Target, a helix-turn-helix transcriptional regulator from Bifidobacterium: MTQRMEDRLKPEEYIGLAADLESDYLEVKHFLVSARREQGITQNDIASFLGLSDTQVREFEQYDYDPRISELHEYAMAVGVRINPDPKRISESSVSYFTDNKDAAQVEPVEVLENERYTKMVFIENIAA

Starting design, a minibinder of 89 residues: DEEEEEFEEESREELLEELKKFVRKRIKLIRKIGKDNGISDEVTNRVINKIEKQYKRVVSSDDDPYTIKSLIRALRKFYRLFLSFPFSR

Modelled complex:
Amino acid sequence: MTQRMEDRLKPEEYIGLAADLESDYLEVKHFLVSARREQGITQNDIASFLGLSDTQVREFEQYDYDPRISELHEYAMAVGVRINPDPKRISESSVSYFTDNKDAAQVEPVEVLENERYTKMVFIENIAA
Amino acid sequence: DEEEEEFEEESREELLEELKKFVRKRIKLIRKIGKDNGISDEVTNRVINKIEKQYKRVVSSDDDPYTIKSLIRALRKFYRLFLSFPFSR
């Protein structure tokens, strides 16, 4: 039973959560770009594969570019990366259970493993732990 | 507080030095704001560690100057999020 006020975030917990969310995205973006580079795939190769201009691919790779989810997924397909989100409620104890079943490496795994996310992604399996 | 956009006369080393100064200044401000508003060291350090991680990544990368500037813009957004939180008001 959730009967405690601790289920509500304190102001400082909102700050930590916001930082985590921004950092999580940057880690995914970095992983994607690194996958391109490590495979020797040029930005022009991505542009040709996706039907984009070289400029559009370069812009996608900028730290401050905020893509639509479809853009992110198309880039991930072009570089052969699976993105596997692992949302958690922050009201759970800081427990990390199964984080080793990933194809899209959890690029920010160490810090993220101790952070919790909210129950937004309802399609995540209801794991009776 | 707004930087002038200089033509690409800045080298990678110059931009990395500017980024380093930017990051150091932001970290000091974050620590001060956290202390002034009663934010725990654990939360404050977590924010700082994520910023330092992005800085270290750029330092070790082959990113060109245009891309390095984009990190400054991304980190400014991050910092602004921290400042806009309604602690002090």

The site is a mostly helical face of the target, running from E12 to R37, together with the loop that holds Q62, Y63 and D64. It offers nonpolar surface at Y14, I15, A18, A19 and L26, bordered by the acidic E12, D20, E22 and E27. The binder meets it with helices 2 and 3 and the adjoining loops. All structures and outcomes here are computed, and nothing has been measured at the bench.

Trial 1 applies K50R/R73K to the starting design, and the result is expected to be a much weaker binder. Originally, binder K50 in helix 2 lies across target A19 and S23 and forms a salt bridge with D20, while binder R73 in helix 3 pairs with target D64. The variant cannot be placed reliably on the target, so its contacts are unknown. Both swaps preserve positive charge, which suggests that side-chain shape or hydrogen-bond geometry matters in at least one of these positions.

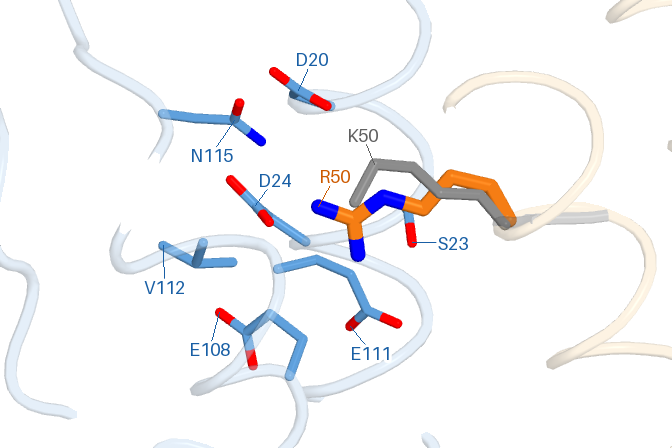
K50R overlaid on the earlier pose near target D20, S23 and D24, with the old side chain in gray, the new one in orange and target residues in blue. In every panel, a dashed line is a polar contact in that particular model; some don't hold up in repeat predictions, and the text doesn't count them.

Trial 2, G38P/V47L, is also predicted to bind far more weakly. Binder G38 sits in a loop that grazes target E12, and binder V47 in helix 2 rests against target A19. Again no trustworthy complex emerges. Proline may forbid a backbone shape that glycine allows, or leucine may be too bulky opposite the alanine, but neither idea is tested alone.

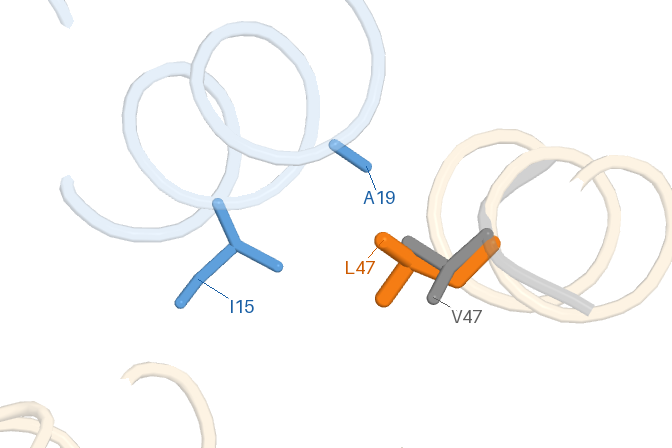
V47L overlaid on the earlier pose, beside target I15 and A19.

Trial 3 introduces G38L/F78Y, and expected binding is about unchanged. Leucine at binder position 38 only brushes target E12, as glycine does. In helix 3, binder Y78 keeps the ring's contact with target A19 and E22 and adds a hydrogen bond to the A19 backbone as the binder resettles. That bond may only repay the cost of taking a hydroxyl out of water. Neither mutation is kept.

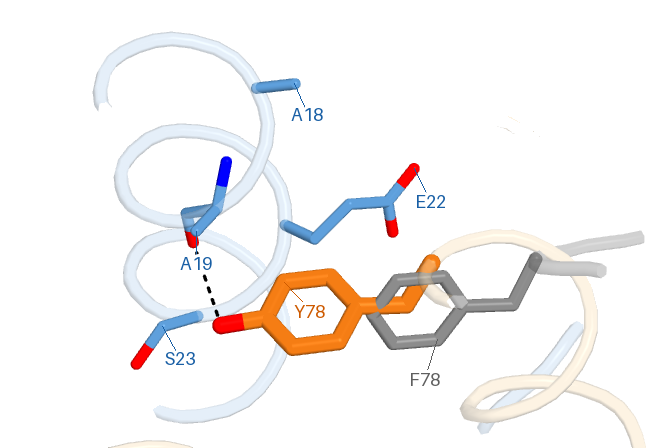
F78Y with target A18, A19, E22 and S23.

With S40G/R46Q, trial 4 is expected to bind about as well as the start. The backbone hydrogen bond from binder S40 to target E12 fades to a glancing contact, and binder Q46 in helix 2 gives up the arginine's salt bridge to target D20 without finding another partner. The binder moves on the site and apparently tolerates both losses, perhaps because its K50 still pairs with D20. The starting design remains the current lead.

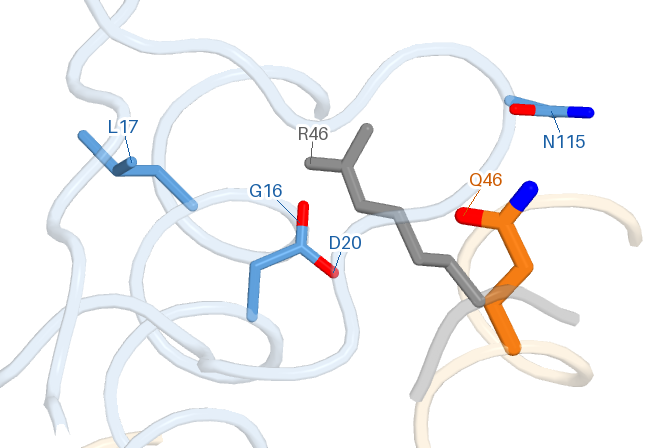
R46Q with target G16, L17, D20 and N115.

Trial 5 makes R46H/P86L, which is expected to be a stronger binder. Binder H46 replaces the salt bridge to target D20 with a hydrogen bond and lies against D20 and Y97. At the end of helix 3, where P86 has no stable contact, binder L86 reaches target I15. In the adjusted pose, binder Q54 gains a hydrogen bond to target S23, while binder V47 leaves target A19, binder F87 leaves target P11, and binder R57 loses its salt bridge to target E27. Extra nonpolar cover for I15 is a plausible source of the gain, although the histidine may contribute too. This variant becomes the current lead.

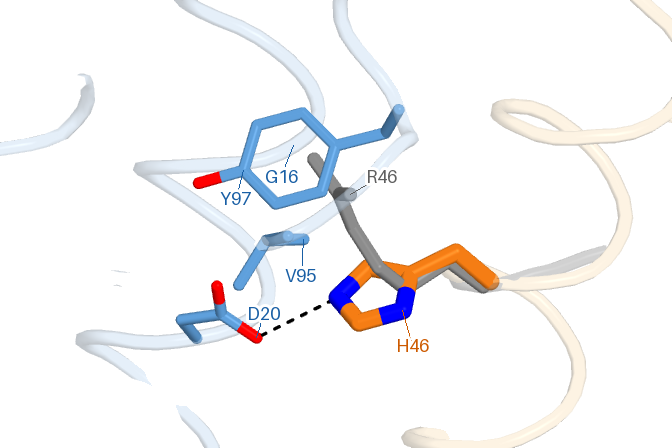
R46H with target G16, D20, V95 and Y97, the old binder superposed on the new pose.

Trial 6 adds N49S/T67Q, and predicted binding strengthens again. Binder position 49 in helix 2 makes no lasting contact with either side chain. Early in helix 3, binder T67 hydrogen-bonds to target Q62, whereas the longer Q67 bonds to target R37, and both touch target Y63. The binder repositions, its H46 leaving target Y97 and its Y66 easing away from target Q62. The glutamine's reach is the more visible explanation, but an indirect effect of N49S cannot be excluded. Both mutations carry forward.

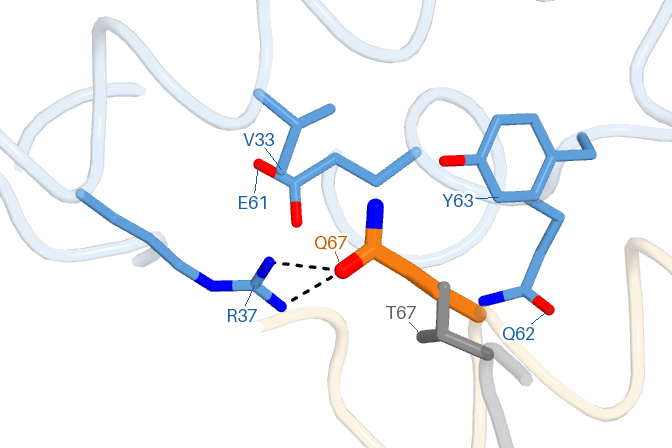
T67Q among target V33, R37, E61, Q62 and Y63.

In trial 7, R57M/R73L/R89L gives what is expected to be a weaker binder than the current lead. Binder M57 in helix 2 keeps the arginine's contacts with target E27 and H30 and extends to L26 and Y63, while the binder's terminal L89 finds target P11. Binder L73 still touches target D64, but loses the salt bridge to it and the hydrogen bond to target Q62. Binder Q67 gains a bond to the backbone of target E61 as the pose changes. The added contacts seemingly do not make up for removing positive charge opposite an acidic target, and the variant is dropped.

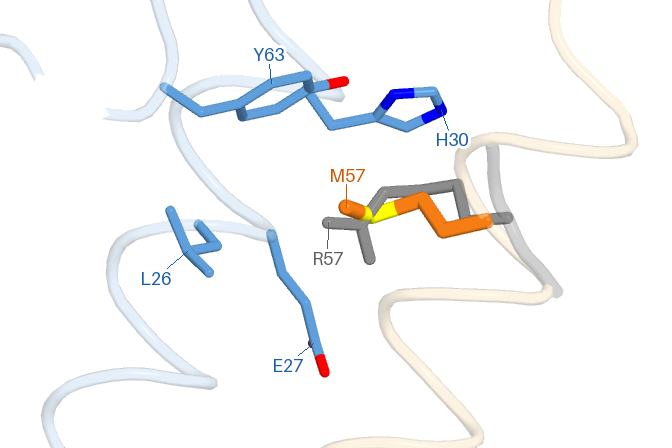
R57M with target L26, E27, H30 and Y63, the old binder superposed on the new pose.

Trial 8 tests I39A/S70R, and expected binding falls sharply. Shortening binder I39 removes its contact with target E12. At the other end of the site, binder S70 fits against target Q62 and Y63 and hydrogen-bonds to the Y63 backbone. R70 trades that bond for salt bridges to target E59 and D64, and binder Q67 comes off target Y63. The large arginine may disturb the close fit of helix 3 against the target loop, or the lost isoleucine may be the main cost. Either way, the new salt bridges do not rescue the pair.

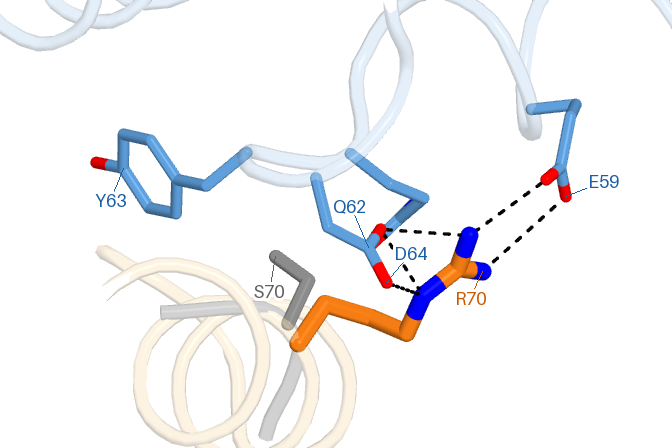
S70R with target E59, Q62, Y63 and D64, the old binder superposed on the new pose.

Trial 9, I39Q/H46I/D63T, is expected to be a much weaker binder. Binder Q39 only skims target E12 and I15, and binder I46 touches target Y97 in place of bonding to D20. In the loop between helices 2 and 3, binder D63 has a salt bridge to target R37 and a hydrogen bond to target Y63, and T63 holds neither. Although binder K50 settles more closely on target D20, every mutation removes an interaction, so the blame cannot be assigned to one.

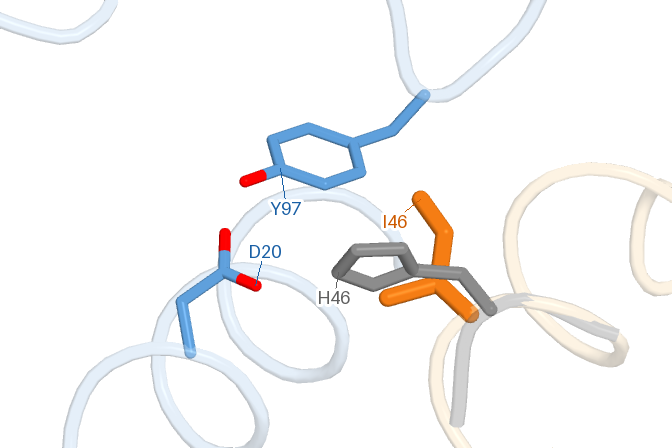
H46I with target D20 and Y97, the old binder superposed on the new pose.

For trial 10 the mutations are Q54L/S70Q/A74Y, and the prediction is far weaker binding. In the current lead, binder Q54 bonds to target S23 and touches L26, binder S70 bonds to the backbone of target Y63, and binder A74 sits against target Y63 and D64. The variant has no dependable placement to inspect. Leucine cannot make the side-chain bond to S23, and enlarging binder positions 70 and 74 together probably crowds the target loop.

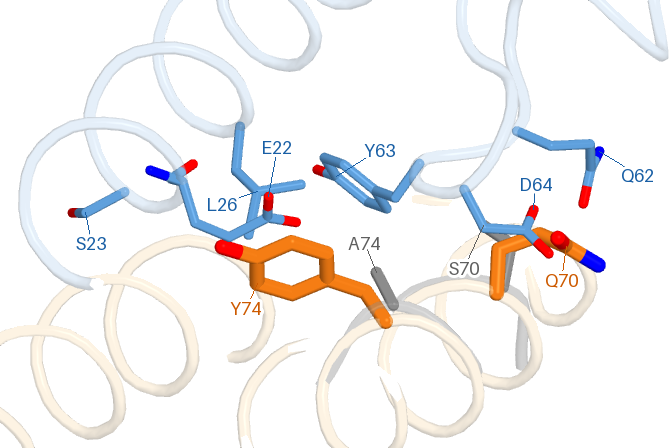
A74Y and S70Q overlaid on the earlier pose, with target E22, S23, L26, Q62, Y63 and D64.

Trial 11 combines Q54R/Q67T and is expected to yield a weaker binder. Binder R54 stays on target L26, bonds to the S23 backbone and forms a salt bridge with E27. Binder T67 returns to target Q62, giving up the bond to R37. In the altered pose, binder D64 also loses its salt bridge to target R37 and binder R57 leaves target E27, though binder Y66 picks up target E59. A looser hold on R37 would agree with trial 6, but R54 may also compete with its neighbour R57. The current lead stands.

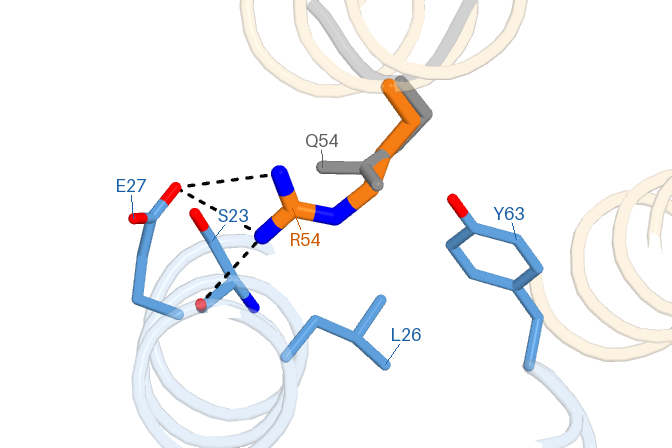
Q54R with target S23, L26, E27 and Y63, the old binder superposed on the new pose.

Trial 12 brings Q54N/Y66S/R89L, and a stronger binder is expected. Binder N54 keeps the bond to target S23 and the contact with L26 using a shorter side chain. Binder S66 hydrogen-bonds to target Q62, which the tyrosine only grazes, and binder position 89 has no persistent contact before or after. Elsewhere, binder S40 adds a hydrogen bond to target E12, binder V43 reaches target I15, and binder R57 bonds to the backbone of target L26. The smaller polar residues may allow a snugger fit within the same pose, though their separate effects are unknown. All three mutations enter the current lead.

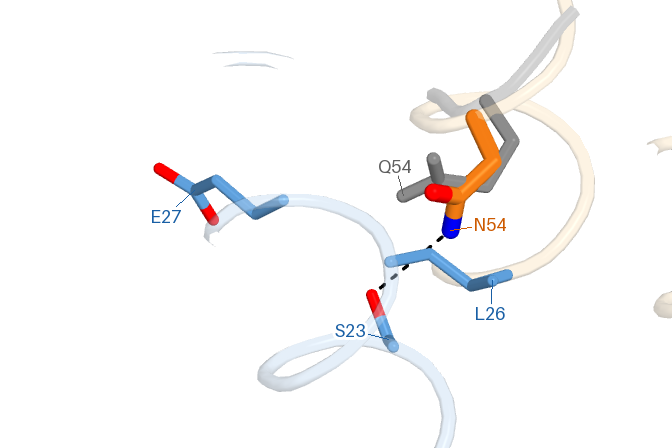
Q54N with target S23, L26 and E27, the old binder superposed on the new pose.

Trial 13, R24E/D62E/F82I, weakens predicted binding. Binder position 24 in helix 1 stays out of steady contact, and binder position 62 remains only marginally in touch with target R37. Binder I82 meets target I15, as F82 does. With a change of pose, binder V47 regains target A19 and binder R57 loses its bond to target L26. These contacts do not clearly explain the result, although poorer cover of I15 or extra negative charge could contribute.

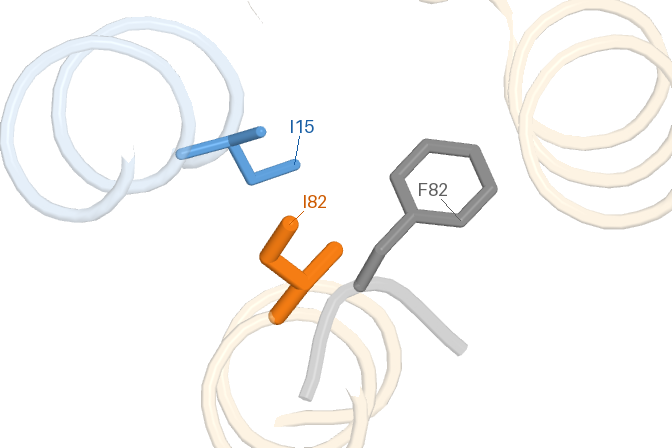
F82I beside target I15.

Trial 14 tries E42K/R57M/R73L, which is expected to be a weaker binder. Binder K42 in helix 2 makes a new contact with target T99. Binder M57 spreads over target L26, E27, H30 and Y63 but lacks the arginine's bond to the L26 backbone, and binder L73 again forfeits the polar links to target Q62 and D64. The binder shifts, gaining contact at target A19, S23 and E27 and losing some at I15 and A18. The resemblance to trial 7 points toward the shared arginine replacements.

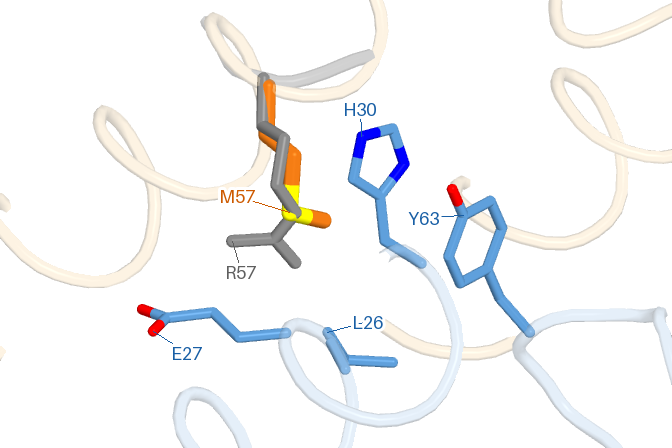
R57M beside target L26, E27, H30 and Y63, with the old binder laid over the new pose.

Trial 15 makes R57M/R73L alone, and weaker binding is again expected. Binder M57 lies against target L26, E27 and H30, and binder L73 against target D64, but the hydrogen bonds to target L26 and Q62 and the salt bridge to D64 are gone. New contacts from binder I39, V47 and K53 do not compensate. The pair is therefore enough to lower predicted binding, probably through lost charge and hydrogen bonding, though it remains unclear which arginine matters more.

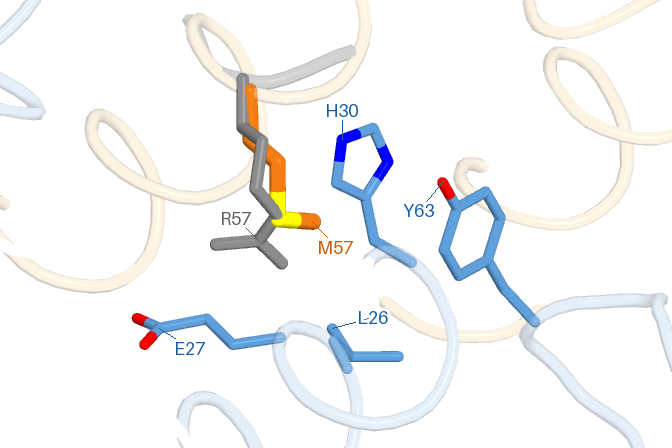
R57M and the surrounding target L26, E27, H30 and Y63, with the old binder laid over the new pose.

In trial 16, K20S/R57W/A74T is expected to produce a far weaker binder. Binder position 20 in helix 1 has no regular target partner in either form. Binder W57 touches target E27 and H30 without the bond to L26, and binder T74 contacts target L26 instead of Y63 and D64. The hold on the target loop loosens further as binder D63 and L71 stop resting against target Y63 and binder R73 loses its bond to target Q62. A new salt bridge from binder K77 to target E22 is not enough. As in trial 10, a larger residue at binder position 74 is a suspect, but it is never tested alone.

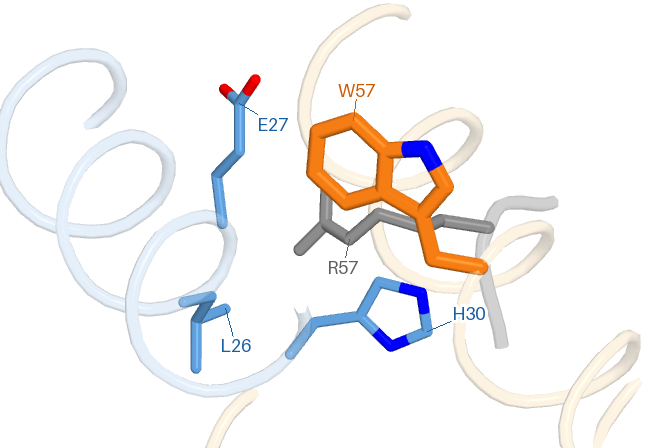
R57W with target L26, E27 and H30.

The best design overall is that of trial 12, which carries R46H/N49S/Q54N/Y66S/T67Q/P86L/R89L. Its interface is modelled with confidence, and it is expected to be a much stronger binder than the start.

Final sequence: DEEEEEFEEESREELLEELKKFVRKRIKLIRKIGKDNGISDEVTNHVISKIEKNYKRVVSSDDDPSQIKSLIRALRKFYRLFLSFLFSL

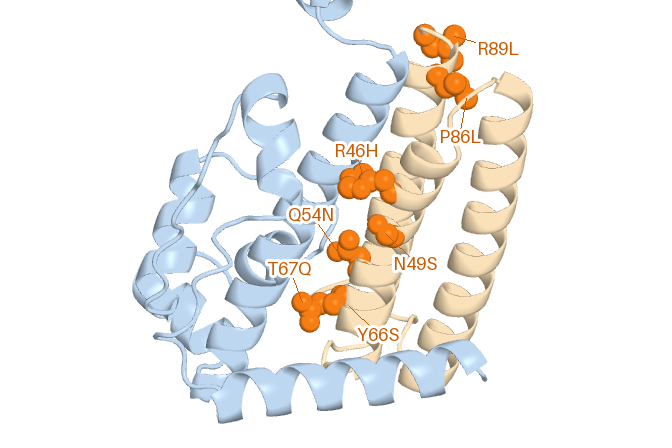
The whole final complex, with the target in pale blue, the binder in pale orange and the side chains that differ from the start as orange spheres.

Against this target, the predictions favor nonpolar cover at one end of the site and well-fitted polar groups along the rest. Binder F78, L81, F82, F85 and L86 supply large hydrophobic side chains for target Y14, I15, A18 and A19, while binder I39 and V43 rest against target E12. Along helix 2, the favored residues are hydrogen-bond donors and cations: H46 and K50 for target D20, K53 for target E27, a compact N54 for target S23, and R57 for the backbone of target L26.

Around target R37 and the Q62 to D64 loop, the predictions favor aspartates at binder positions 63 and 64, hydrogen-bonding S66 and Q67, nonpolar V58 and L71 against target Y63, small residues at binder positions 70 and 74, and R73 opposite target D64. They disfavor exchanging binder R57 and R73 together for hydrophobic residues. With less certainty, because these changes come only in combinations, they also argue against enlarging binder positions 70 and 74, giving up the contacts of binder I39 and D63, pairing G38P with V47L, and treating lysine and arginine as interchangeable at positions 50 and 73.